Side-chain replacements in an antibody Fv against a CPCC family protein

The target is a CPCC family cysteine-rich protein from an unclassified Phenylobacterium.

Target sequence: MTAETERTPSWPCACCGCATLKFSPWEDGHEGCPVCCWTDDQVQSRDPNFPGGANDVSLSEARENYRKLGVSDPQWIAYARPPRPDETPV

Starting Fv, with each chain numbered sequentially: VH: EVQLQQSGPGLVKPSQTLSLTCAISGDSIIGDFIFWNWIRQSPSRGLEWLGRTRYDGRVTNDYAVSVKSRITINPDTSKNQFSLQLNSVTPEDTAVYYCARIARIIAGKKSRFVADVWGQGTMVTVSS VL: QAVVTQPASVSGSPGQSITISCTGTSSDVRYFGSVSWYQQHPGKAPKLIIYENSERPSGISYRFSGSKSGNTASLTISGLQAEDEANYYCSSDASGTSFGGGTKVTVL

All structures and binding effects described here, however plausible, are computed predictions rather than measurements.

With heavy-chain F33L+R104K+I106V introduced, predicted affinity holds steady. L33 keeps the phenylalanine's contact with target G32, C33 and P34 but loses C37. K104 still hydrogen-bonds to target T39, trading the backbone of H30 for that of C37, while V106 settles against H30. These conservative exchanges seem to balance, and the starting Fv remains the working design.

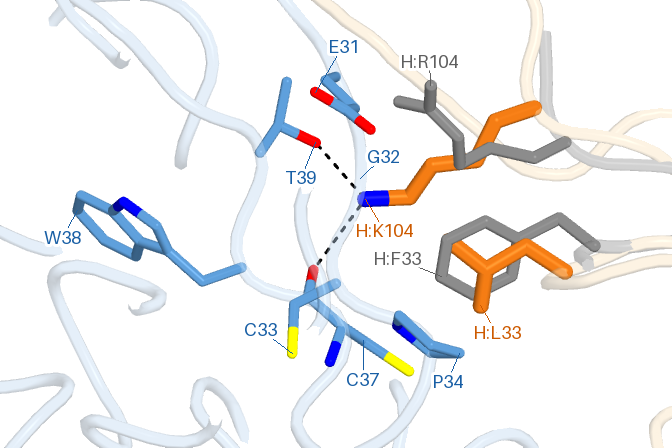
Heavy-chain F33L and R104K near target G32, C33, P34, C37 and T39, with old side chains gray, new ones orange and target residues blue. Each close-up shows one of several predicted models, with close polar atoms joined by dashes; the description keeps to bonds found in a majority of the models.

Heavy-chain F35G+F113I greatly weakens predicted binding. F35 lies against target Y79, and F113, in CDR-H3, against W76 and Y79. Without these rings the Fv has no reliable modelled placement. Glycine and isoleucine probably cannot cover this aromatic surface, though either could be responsible.

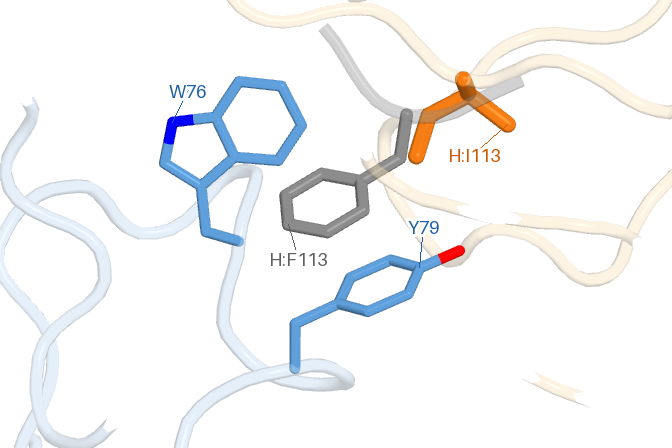
Heavy-chain F113I with target W76 and Y79.

For the heavy-chain R104N+I106Y+K110Y variant, the interface is predicted to bind far worse. R104 normally hydrogen-bonds to target H30 and T39, I106 grazes H30, and K110 pairs with target D56 while bonding to the G53 and N55 backbone. The variant's placement is uncertain, but removing long, positive hydrogen-bond donors from CDR-H3 is a plausible cause.

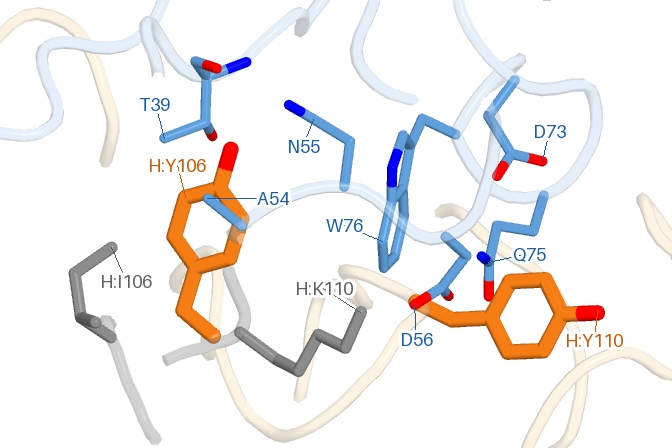
Heavy-chain K110Y and I106Y laid onto the earlier pose, near target T39, A54, N55 and D56.

With heavy-chain D32E+R58S, expected affinity stays about level. The longer E32 rests on target P34, which aspartate only brushes. S58, in CDR-H2, removes a positive charge beside target R84 but gives up most of the contact, so the effects may cancel. Neither replacement is kept.

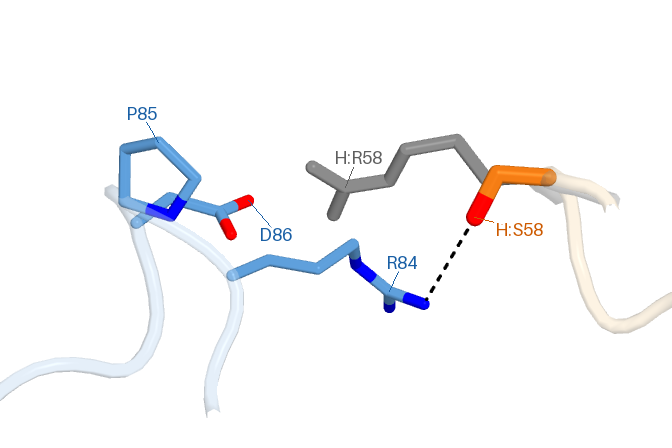
Heavy-chain R58S near target R84.

Heavy-chain I106F + light-chain R30Y improves predicted binding. Where isoleucine hardly reaches target H30, the broader F106 lies against both H30 and A54. Light-chain Y30 loses the arginine's contact with target P74 and finds no substitute. That makes the phenylalanine the likelier contributor, although it is not tested alone. This becomes the working design.

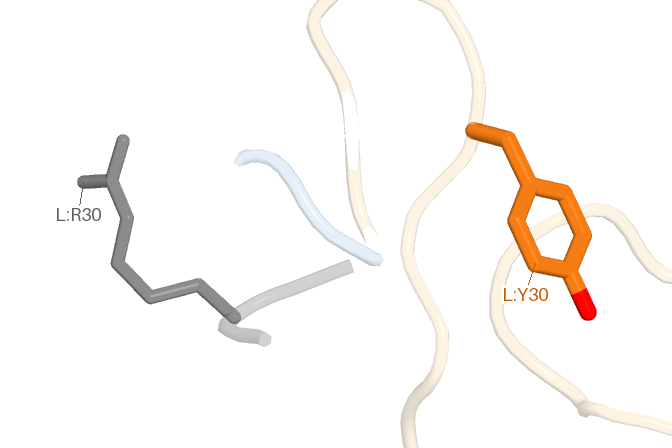
Light-chain R30Y, with the old binder laid onto the new pose and no target residue close enough to draw.

For the variant heavy-chain F33L + light-chain Y30R+D93P, the interface is predicted to bind better. Heavy-chain L33 covers target G32, C33 and P34 just as the ring does. The restored light-chain R30 regains target P74 and adds a main-chain hydrogen bond with Q75. In CDR-L3, P93 rests against target Q75 and W76, where aspartate makes no lasting contact. Proline offers a nonpolar surface and may stiffen the loop, but the credit cannot be divided. All three replacements enter the working design.

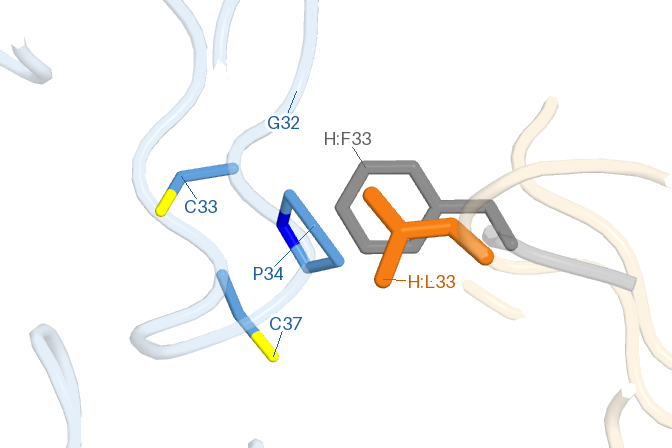
Heavy-chain F33L with target G32, C33, P34 and C37.

Introducing heavy-chain R58E + light-chain P93D leaves computed affinity much the same. E58 removes the like-charge pairing with target R84 and stays against it, without forming a salt bridge. Light-chain D93 keeps target W76 but loses Q75, and light-chain R30 loses its bond to Q75. A gain may be masking a loss, or both may be minor. The working design stands.

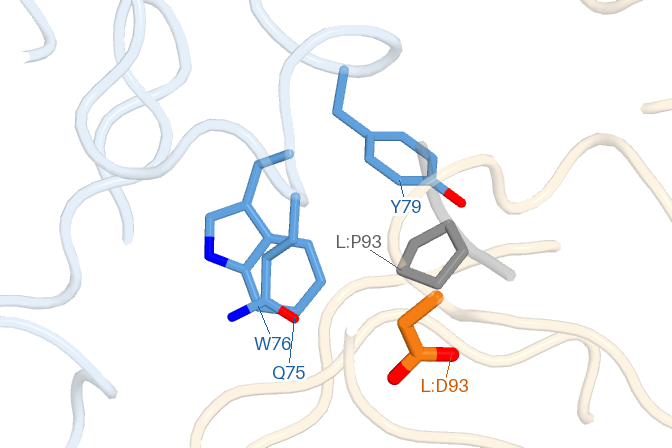
Light-chain P93D near target Q75, W76 and Y79.

Heavy-chain F35Y+F113H sharply weakens modelled binding. Y35 still meets target Y79, but H113 gives up the phenylalanine's contacts with C37, W76 and Y79. Heavy-chain R54 also loses its bonds to the target backbone. The smaller, more polar imidazole seems a poor fit for this hydrophobic patch, though the added hydroxyl on Y35 may contribute.

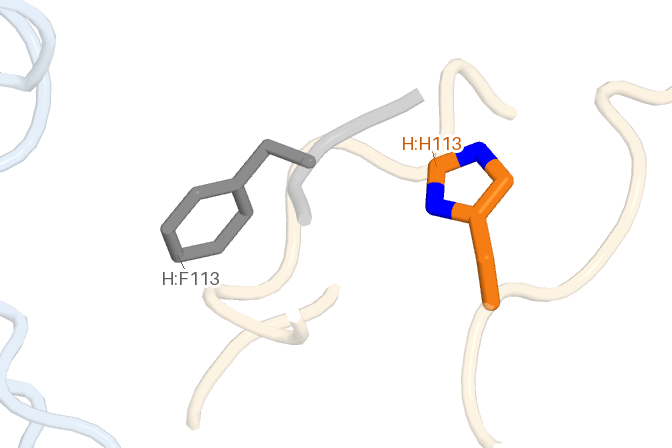
Heavy-chain F113H, with the old binder laid onto the new pose and no target residue within drawing range.

For heavy-chain R58Y+I102P, the interface is expected to bind worse. Y58 preserves contact with target R84, whereas P102 no longer reaches Y79 as isoleucine does. Proline also restricts the backbone near the base of CDR-H3. Since variants with serine or glutamate at heavy-chain 58 hold up, P102 is the stronger suspect.

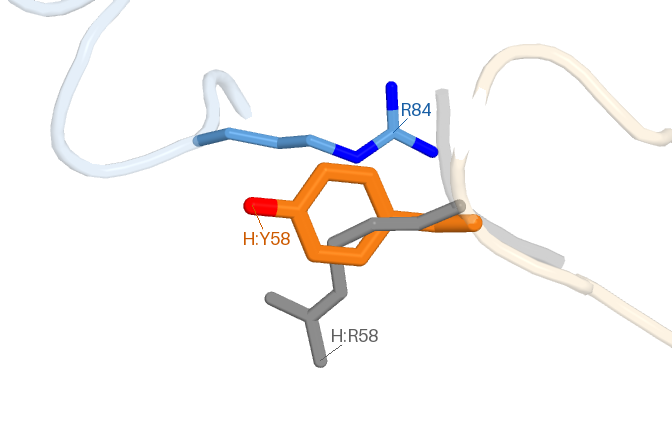
Heavy-chain R58Y beside target R84.

With light-chain Y31W+S34I, predicted affinity is essentially unchanged. The bulkier W31 loses the tyrosine's contacts with target P74 and I77, and I34 only skims D56 and Q75, without the serine's backbone bond to Q75. Heavy-chain F106 regains target A54, which may compensate, or these CDR-L1 contacts may matter little. The variant is set aside.

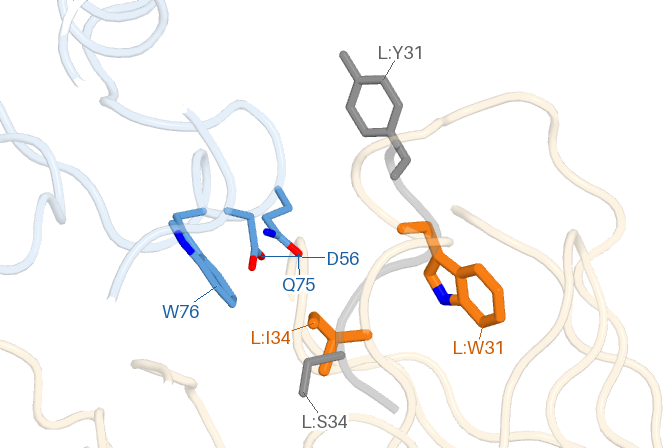
Light-chain Y31W and S34I near target D56, Q75 and W76, with the old binder laid onto the new pose.

Heavy-chain R54E + light-chain S34D has no clear effect on predicted binding. Heavy-chain R54 bonds to the backbone of target P34 and Y79 but sits against the like-charged R81. Glutamate disengages altogether, perhaps shedding benefit and penalty alike. Light-chain D34 keeps the bond to target Q75 while bringing a negative charge near target D56. Neither is adopted.

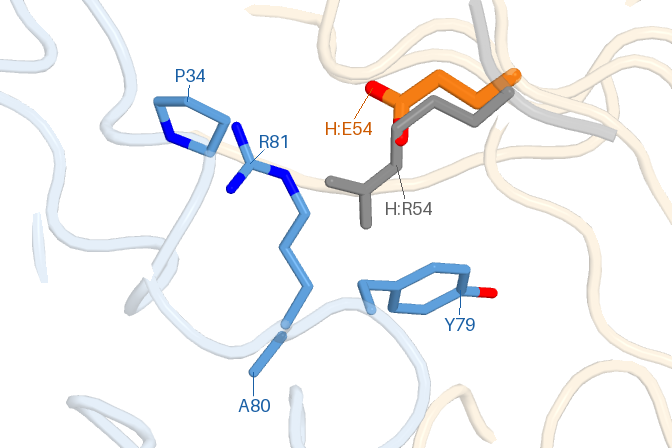
Heavy-chain R54E with target P34, Y79, A80 and R81.

For heavy-chain F113R + light-chain P93S, the interface is predicted to bind much worse, and the Fv cannot be placed with confidence. The replaced phenylalanine touches target C37, W76 and Y79, and the proline Q75 and W76. An earlier variant tolerates losing that proline, so suspicion falls on exchanging the hydrophobic ring for a flexible, charged side chain.

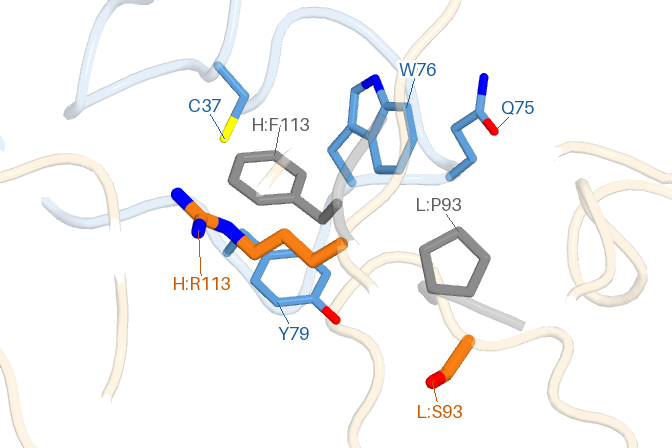
Heavy-chain F113R and light-chain P93S laid onto the earlier pose, near target C37, Q75, W76 and Y79.

With heavy-chain A115F + light-chain A94S, modelled affinity holds level. Neither alanine nor phenylalanine at heavy-chain 115 engages the target, so the extra bulk apparently buys nothing. Light-chain S94 stays against target Q75 but lacks the alanine's main-chain bond to it. The working design is unchanged.

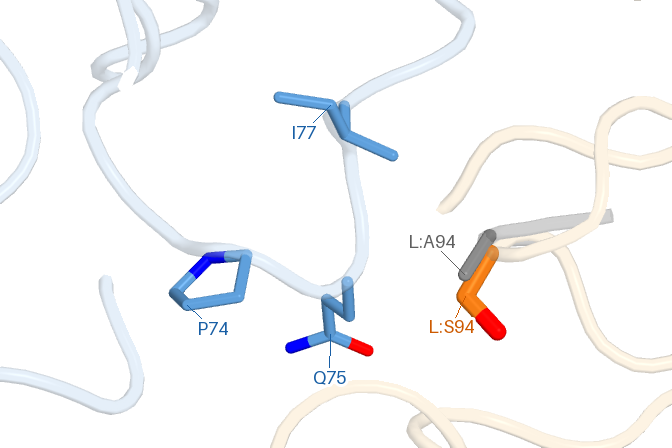
Light-chain A94S near target P74, Q75 and I77.

Heavy-chain R104F+F106I makes little difference to predicted binding. F104 exchanges the arginine's bond to the target H30 backbone for nonpolar contact with G32, while I106 keeps H30 and loses T39. So neither R104 nor F106 looks indispensable, and the new ring may make up for the one removed. The pair is not carried forward.

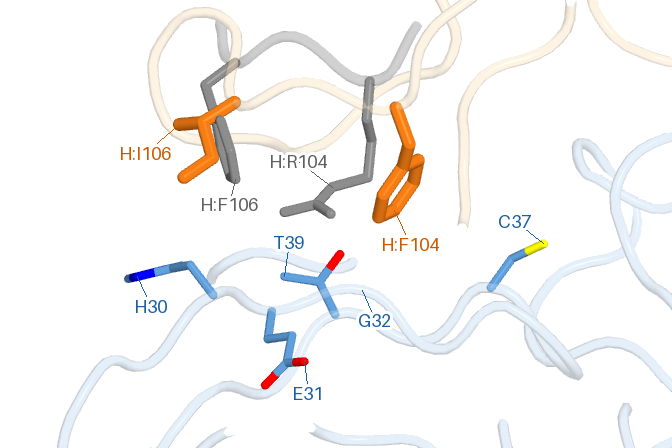
Heavy-chain R104F and F106I with target H30, G32, C37 and T39.

For heavy-chain S111H + light-chain A94K, the interface is computed to bind worse. S111 hydrogen-bonds to target T39 and pairs main chains with A54; histidine still touches T39 but makes neither bond. Light-chain K94 loses the alanine's backbone bond and close fit to target Q75. Both sites probably suit small residues, though their shares of the loss are unknown.

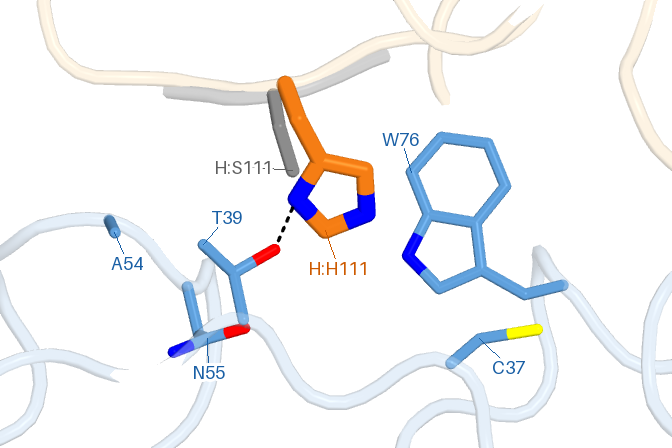
Heavy-chain S111H near target T39, A54, N55 and W76.

With heavy-chain R58E+R112H introduced, predicted affinity rises. E58 now forms a salt bridge with target R84, turning repulsion into attraction. H112 gives up the arginine's salt bridge to target D56 and only grazes W76, so its contacts do not explain a gain. The charge reversal is the natural explanation, but the earlier R58E variant shows neither bridge nor improvement, and H112 may help indirectly. Both join the working design.

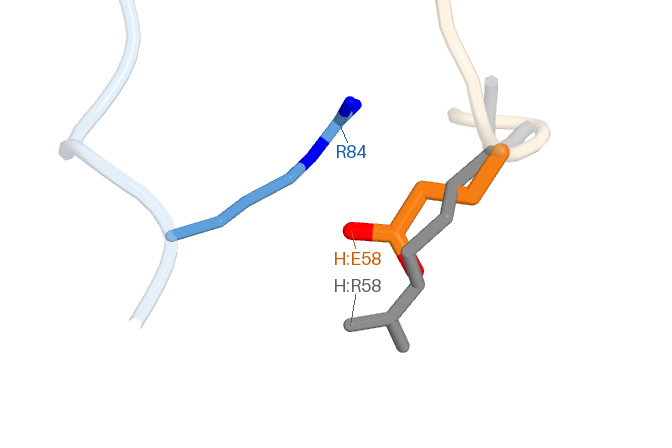
Heavy-chain R58E beside target R84.

Light-chain P57A+G96S has no appreciable effect on expected binding. Light-chain 57, in CDR-L2, makes no lasting target contact with either residue. S96 loses the glycine's backbone bond to target Y79 and sits loosely by A78 and Y79, apparently at little cost. The working design stays.

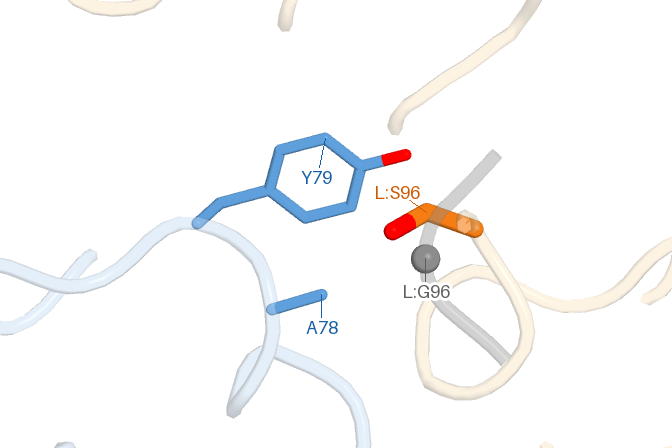
Light-chain G96S near target A78 and Y79.

The best design overall carries heavy-chain F33L+R58E+I106F+R112H and light-chain D93P, with light-chain R30 restored. It is predicted to bind far better than the starting Fv, through a confidently modelled interface.

Final sequence: VH: EVQLQQSGPGLVKPSQTLSLTCAISGDSIIGDLIFWNWIRQSPSRGLEWLGRTRYDGEVTNDYAVSVKSRITINPDTSKNQFSLQLNSVTPEDTAVYYCARIARIFAGKKSHFVADVWGQGTMVTVSS VL: QAVVTQPASVSGSPGQSITISCTGTSSDVRYFGSVSWYQQHPGKAPKLIIYENSERPSGISYRFSGSKSGNTASLTISGLQAEDEANYYCSSPASGTSFGGGTKVTVL

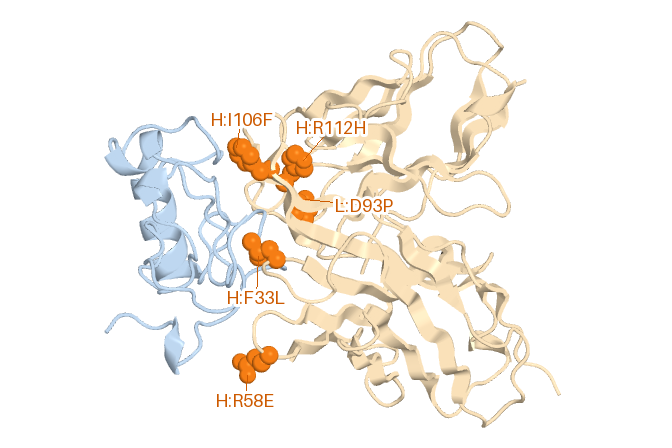
The final complex, with the target pale blue, the binder pale orange and side chains that differ from the start as orange spheres.

The predictions favor, above all, hydrophobic cover for target W76 and Y79, supplied by heavy-chain F113 with F35 and I102. Every variant replacing F113 fares far worse, although each carries a second change. Leucine suffices at heavy-chain 33 against target G32 to P34, and a ring at heavy-chain 106 appears useful, but not essential, near target H30 and A54.

Around that core, they favor acidic heavy-chain D56 and E58 facing target R81 and R84, and positive heavy-chain K110 facing target D56. Compact residues suit heavy-chain 111, by target T39 and A54, and light-chain 93 and 94, along target Q75 and W76. The changes to avoid are those accompanying predicted losses: removing the ring or adding polarity in the aromatic core, proline at heavy-chain 102, stripping heavy-chain R104 and K110 together, and bulky side chains at heavy-chain 111 and light-chain 94.